Student: The target is a bacterial histidine kinase, with this sequence: MLAELSMHIMDIVQNSISAGASFVRVKIEQKESTNTLTIEVEDNGKGMTEEEIKKVQDPFYTTKSYKKVGLGIPLFKQTAEHCDGSFEILSTPGKGTLIRATFKSSHIDLPPMGNLRDTILTLIVGKPEVDFLFEIYKDGVSFILDTREVKKELQDVPINHPEVIKFLEEYIDTNLKAMEVVS

The starting binder is a nanobody, with this sequence: EVQLLESGGGEVQPGGSLRLSCAASGFDLRYAAMSWYRQAPGKQREWVSTISPLGRTNYAESVKGRFTISRDNAKNTLYLQMSSLRAEDTAVYYCAKERSYLGSGDDPEEDVNYWGQGTLVTVKP

Where do they meet?

Tutor: All structures and binding effects here are computed, not measured. Numbering runs sequentially along each chain, without an antibody scheme. The target offers a helical surface, where V150, F167 and Y171 lie among the acidic E149, E153 and E170, and a strand running from V141 to I144.

The binder meets the helices with Y31 in CDR1, with S52, P53, L54 and R56 in CDR2, and with K97, Y101 and L102 in CDR3. Its CDR3 also reaches the strand through R99, S100, N113 and Y114. We compare each mutant with the parent, meaning the best design so far.

Student: What happens with Y31F and Y101L together?

Tutor: Predicted affinity falls. In the parent, both tyrosines rest against the target's F167 and Y171, and Y101 also hydrogen-bonds to the target's E153. The mutant has no reliable pose to compare. It gives up two hydroxyls and an aromatic ring, which may loosen the fit, but we cannot divide the cost between the substitutions. Neither is kept.

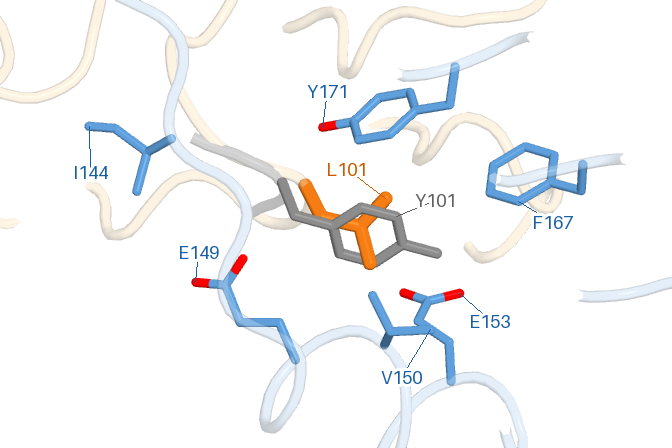
Y101L is shown with the old side chain in gray, the new one in orange, and target residues including E153, F167 and Y171 in blue. Here and below, any dashes link polar atoms that lie close in one sampled model; a bond that most other predictions lack is treated as absent in the text.

Student: How about L54V with R99K?

Tutor: That mutant is predicted to bind far worse, so the parent stays. The binder's L54 touches the target's F167, while R99 hydrogen-bonds to the target's S142 and G140 backbone and pairs backbone to backbone with I144. The mutant cannot be placed with confidence. Valine has less reach than leucine, and lysine lacks arginine's branched set of hydrogen-bond donors, so either could contribute.

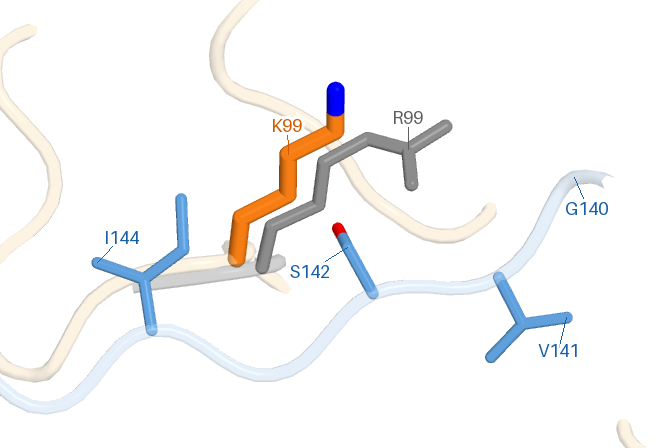
R99K appears beside the target's G140, V141, S142 and I144.

Student: And Y101R alone?

Tutor: The predicted effect is strongly negative. The parent's tyrosine lies among the target's E149, V150, E153, F167 and Y171, whereas the arginine mutant finds no convincing pose and is dropped. The glutamates might seem to invite a positive charge, but I infer that the nonpolar surface among them is better served by a ring.

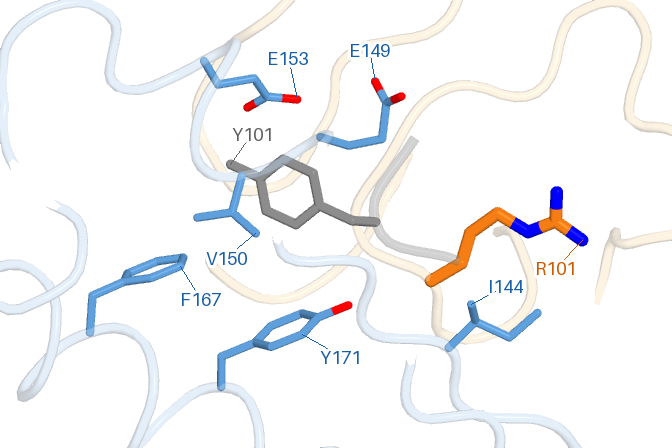
Y101R is shown among the target's E149, V150, E153, F167 and Y171.

Student: What do S100T and N113F do?

Tutor: Predicted affinity falls sharply, and both are discarded. In the parent, S100 sits against the target's I144, and N113 hydrogen-bonds to the backbone of the target's S142. The new contacts are too uncertain to describe. A phenylalanine side chain cannot make that bond, and threonine's extra methyl might crowd the strand, but the pair doesn't isolate either effect.

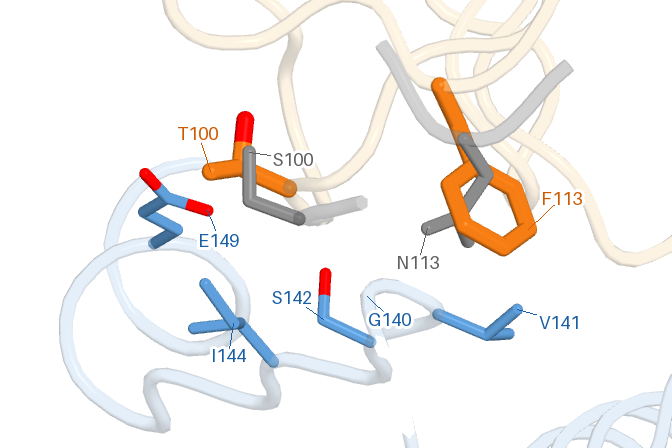
S100T and N113F appear with target residues including V141, S142 and I144.

Student: What about F27V and D28G in CDR1?

Tutor: Predicted affinity is about the same, so the parent stands. The binder's F27 only grazes the target's A178, and D28 grazes T174. Afterwards V27 brushes T174 and G28 has no lasting contact, while the binder's L54 picks up the target's E153. These CDR1 positions seem to lie on a tolerant rim.

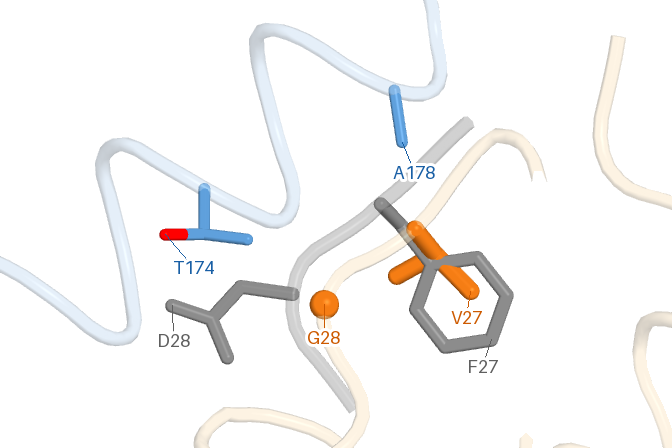
F27V and D28G are shown near the target's T174 and A178.

Student: What does Y31F do by itself?

Tutor: Its predicted effect is negative, so tyrosine stays. Y31 lies against the target's F167, E170, Y171 and T174, with a backbone hydrogen bond to N175. F31 holds none of these steadily, the pose shifts, and the binder's R99 loses its bond to the target's G140. The hydroxyl appears to matter, although these contacts show no bond that it makes itself.

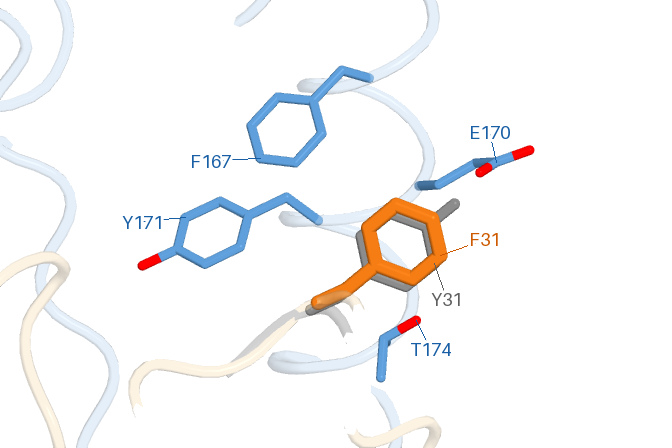
Y31F appears with the target's F167, E170, Y171 and T174.

Student: And R99M?

Tutor: It is predicted to bind far worse and is not kept. Methionine is long and flexible, but it cannot replace arginine's charge or side-chain hydrogen bonding near the target's G140 and S142, and no dependable pose emerges. Since this substitution stands alone, it suggests that the strand needs the polar head of R99 as well as its backbone.

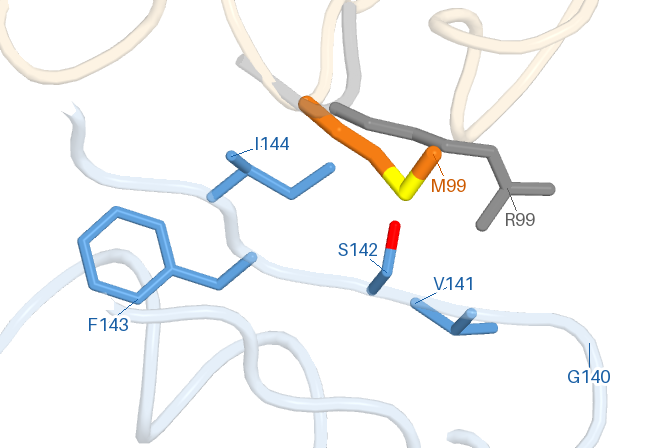
R99M is laid onto the parent's pose beside target residues G140 through I144.

Student: How does Y101F fare?

Tutor: Predicted affinity rises, and this mutant becomes the parent. The ring keeps its contacts with the target's E149, V150, E153, F167 and Y171. The hydrogen bond to E153 goes, and one appears from the binder's backbone to Y171. Burying a hydroxyl means stripping away its water, and perhaps the old bond does not repay that cost.

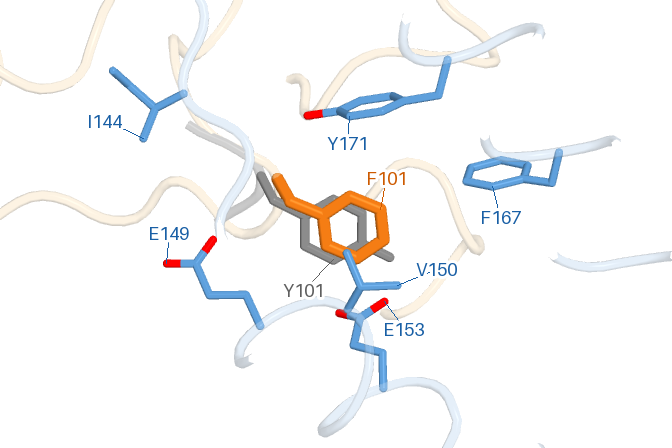
Y101F is shown with target residues including V150, E153, F167 and Y171.

Student: On that parent, what does Y31H do?

Tutor: Predicted affinity falls, so Y31 remains. Histidine retains contact with the target's E170, Y171 and T174, keeps the backbone bond to N175, and adds a hydrogen bond to E170. However, it loses F167. The smaller, more polar ring probably covers this patch less well, and an added hydrogen bond need not compensate.

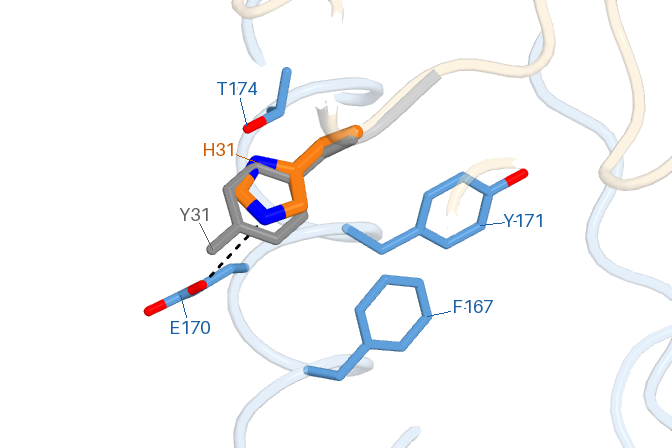
Y31H appears beside the target's F167, E170, Y171 and T174.

Student: What about R99K with N113D?

Tutor: The predicted effect is strongly negative, and the parent is unchanged. Both original residues hydrogen-bond to the target's S142, and without them the binder has no trustworthy placement. Lysine alters the donor geometry, while aspartate replaces an amide donor with a negative charge. Either could disturb the bonding along the strand.

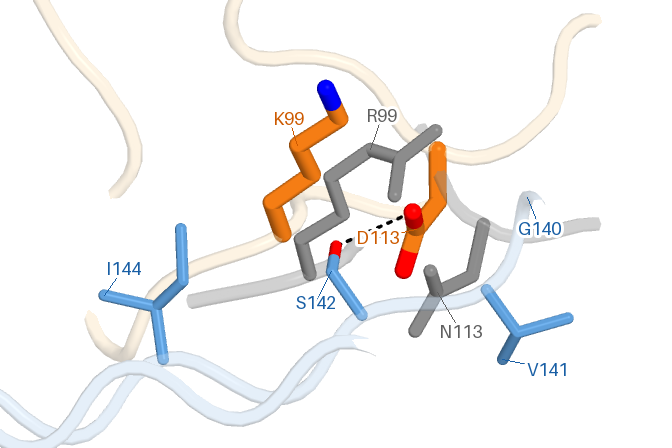
R99K and N113D are shown with the target's G140, V141, S142 and I144.

Student: And F27H?

Tutor: The predicted effect is roughly neutral. Where F27 skims the target's T174 and A178, histidine settles against T174 and N175. Elsewhere, the binder's Y114 loses the target's V141. Closer contact at this rim brings no net benefit, and the substitution is not carried forward.

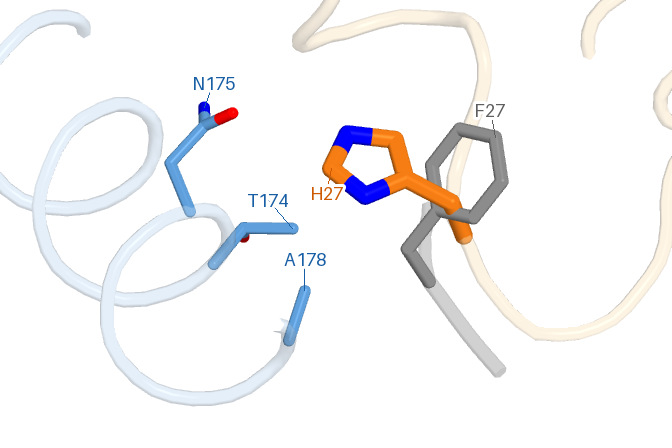
F27H appears near the target's T174, N175 and A178.

Student: What does Y31F do now that the parent carries F101?

Tutor: It is again predicted to bind worse and is set aside. This time the ring keeps the target's F167, E170, Y171 and T174, and the backbone bond to N175 survives, though the binder's Y114 loses the target's V141. The local contacts don't explain the decline, but tyrosine is preferred in both backgrounds.

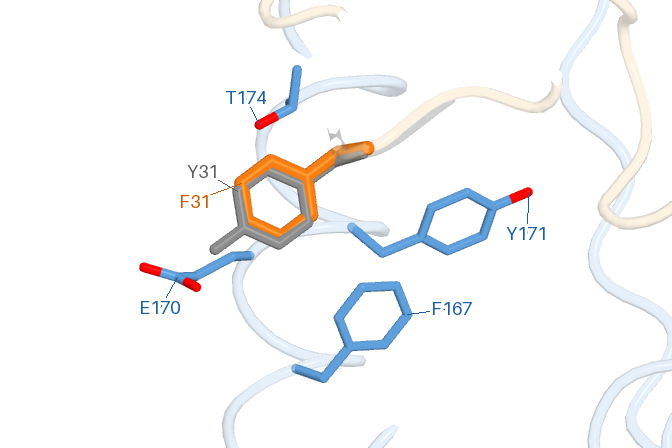
Y31F is shown against the target's F167, E170, Y171 and T174.

Student: What happens with E98L in CDR3?

Tutor: The predicted effect is positive, making this the new parent. Neither glutamate nor leucine touches the target steadily. Nearby, the binder's R99 gains packing against the target's I144, while F101 loses the target's F167. Removing a negative charge near an acidic site might help, or leucine might reshape the loop, but the contacts don't establish a cause.

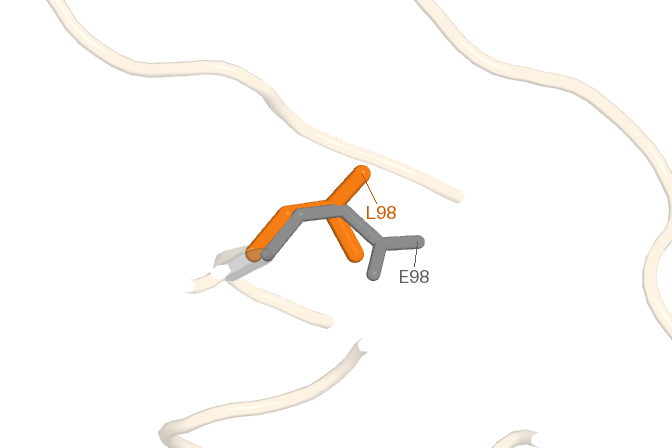
E98L is shown with no target residue close enough to draw.

Student: And F101W?

Tutor: Predicted affinity rises, and tryptophan is carried forward. Like phenylalanine, it contacts the target's E149, V150 and Y171 and makes the backbone bond to Y171. It also regains F167, reaches L168, and trades packing against E153 for a hydrogen bond. Elsewhere, the binder's L54 moves from the target's L154 to E153, and Y114 loses the target's V182.

Tryptophan offers a broad ring with an NH donor, which plausibly suits a nonpolar hollow bordered by glutamates. Tyrosine also bonds to E153 yet ranks below phenylalanine, so the extra ring surface is the likelier explanation.

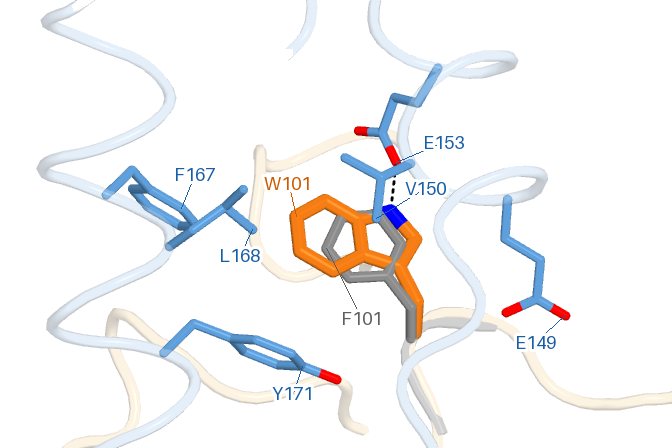
F101W appears among the target's E149, V150, E153, F167, L168 and Y171.

Student: What about R56K in CDR2?

Tutor: Predicted affinity holds about level, and the parent keeps arginine. Both side chains lie against the target's E153. Each is long and positively charged, which may be all that this contact requires.

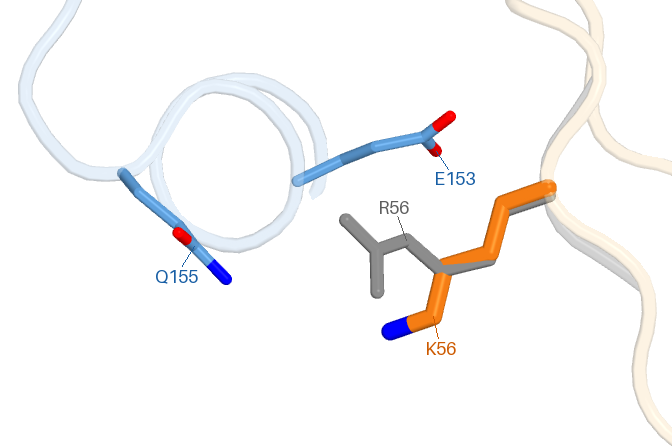
R56K is shown beside the target's E153 and Q155.

Student: How do L102G and D107I fare together?

Tutor: This mutant is predicted to bind better and becomes the parent. The backbone bond from L102 to the target's E149 disappears, leaving glycine without a steady contact, and position 107 has none before or after. The binder's W101 gains packing against the target's E153 but loses its backbone bond to Y171, and S100 leaves the target's I144.

Those contacts don't readily explain the gain. Glycine may let CDR3 bend differently, and losing aspartate may ease charge repulsion, but neither substitution can take the credit alone.

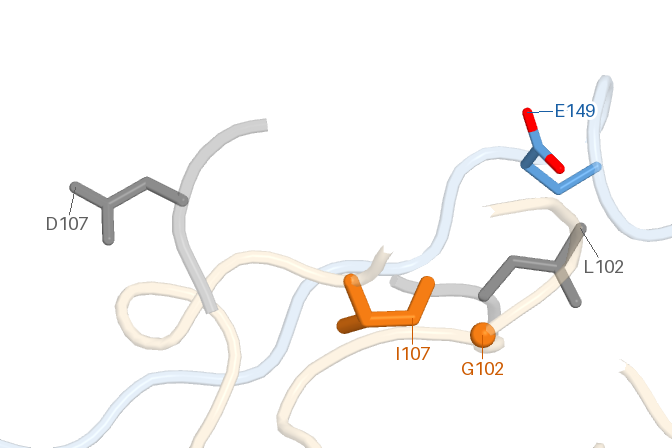
L102G and D107I appear with the target's E149.

Student: And R30T in CDR1?

Tutor: There is essentially no predicted change, so it is not adopted. Arginine and threonine each make only glancing contact with the target's F167, which suggests that little depends on this side chain.

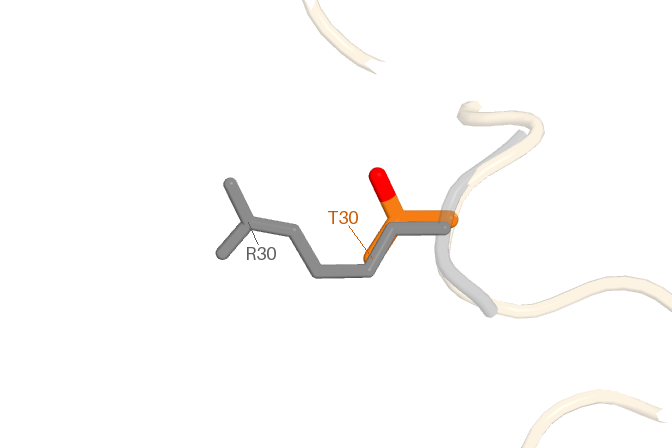
R30T is shown without target residues, as none is near enough to draw.

Student: What about L54V with R56Y?

Tutor: Predicted affinity falls, and the parent stays. Valine retains the target's F167 but loses leucine's contact with E153. Tyrosine still lies against E153 and hydrogen-bonds to its backbone, replacing a bond from the backbone of R56. The binder's Y31 loses the target's Y171, while W101 regains its backbone bond there. Shorter reach at 54 or lost charge at 56 could be responsible, and the pair cannot distinguish them.

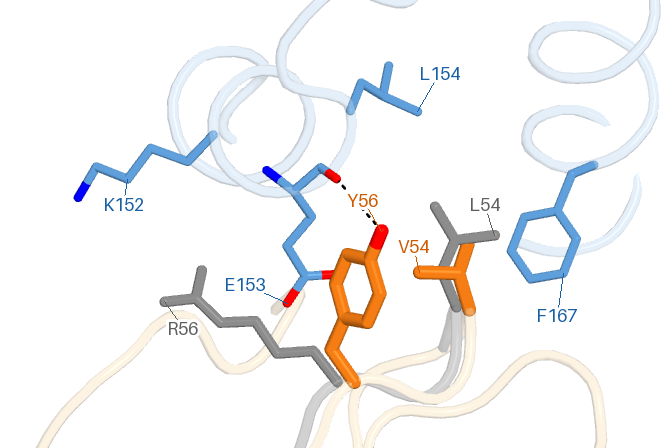
L54V and R56Y appear with the target's K152, E153, L154 and F167.

Student: Which design ranks best overall?

Tutor: The one carrying E98L, Y101W, L102G and D107I relative to the start. It is predicted to bind far better than the starting design, and its interface is modelled with confidence. Its sequence is: EVQLLESGGGEVQPGGSLRLSCAASGFDLRYAAMSWYRQAPGKQREWVSTISPLGRTNYAESVKGRFTISRDNAKNTLYLQMSSLRAEDTAVYYCAKLRSWGGSGDIPEEDVNYWGQGTLVTVKP

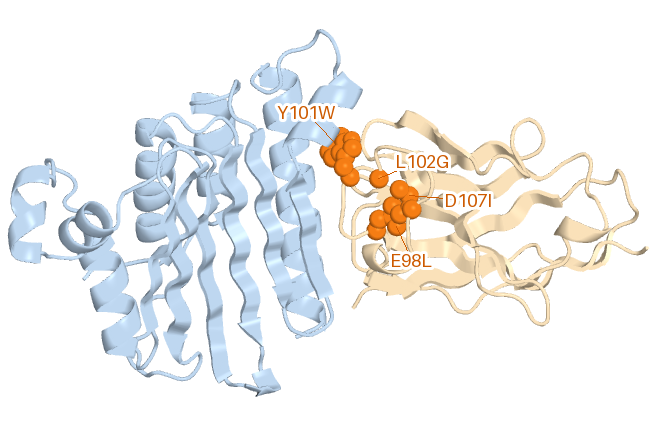
The whole complex shows the target in pale blue and the binder in pale orange, with side chains that differ from the start as orange spheres.

Student: So what does this target want from a binder?

Tutor: The predictions favor aromatic side chains over the target's F167 and Y171. At binder position 101, tryptophan does best, followed by phenylalanine and then tyrosine, while arginine is strongly disfavored. At 31, tyrosine beats both phenylalanine and histidine.

Along the target's strand, they favor R99 and its hydrogen bonding, since every mutant replacing it fares far worse. Keeping S100 and N113 is prudent, though that evidence comes only from paired substitutions. In CDR2, S52, P53 and L54 cover the target's E153 and aromatic patch, and position 56 accepts arginine or lysine. Avoid shortening L54 while making 56 aromatic.

The tested substitutions at binder positions 27, 28 and 30 make little difference. Within CDR3, the predictions favor L98 and the pairing of G102 with I107, although none of them steadily touches the target.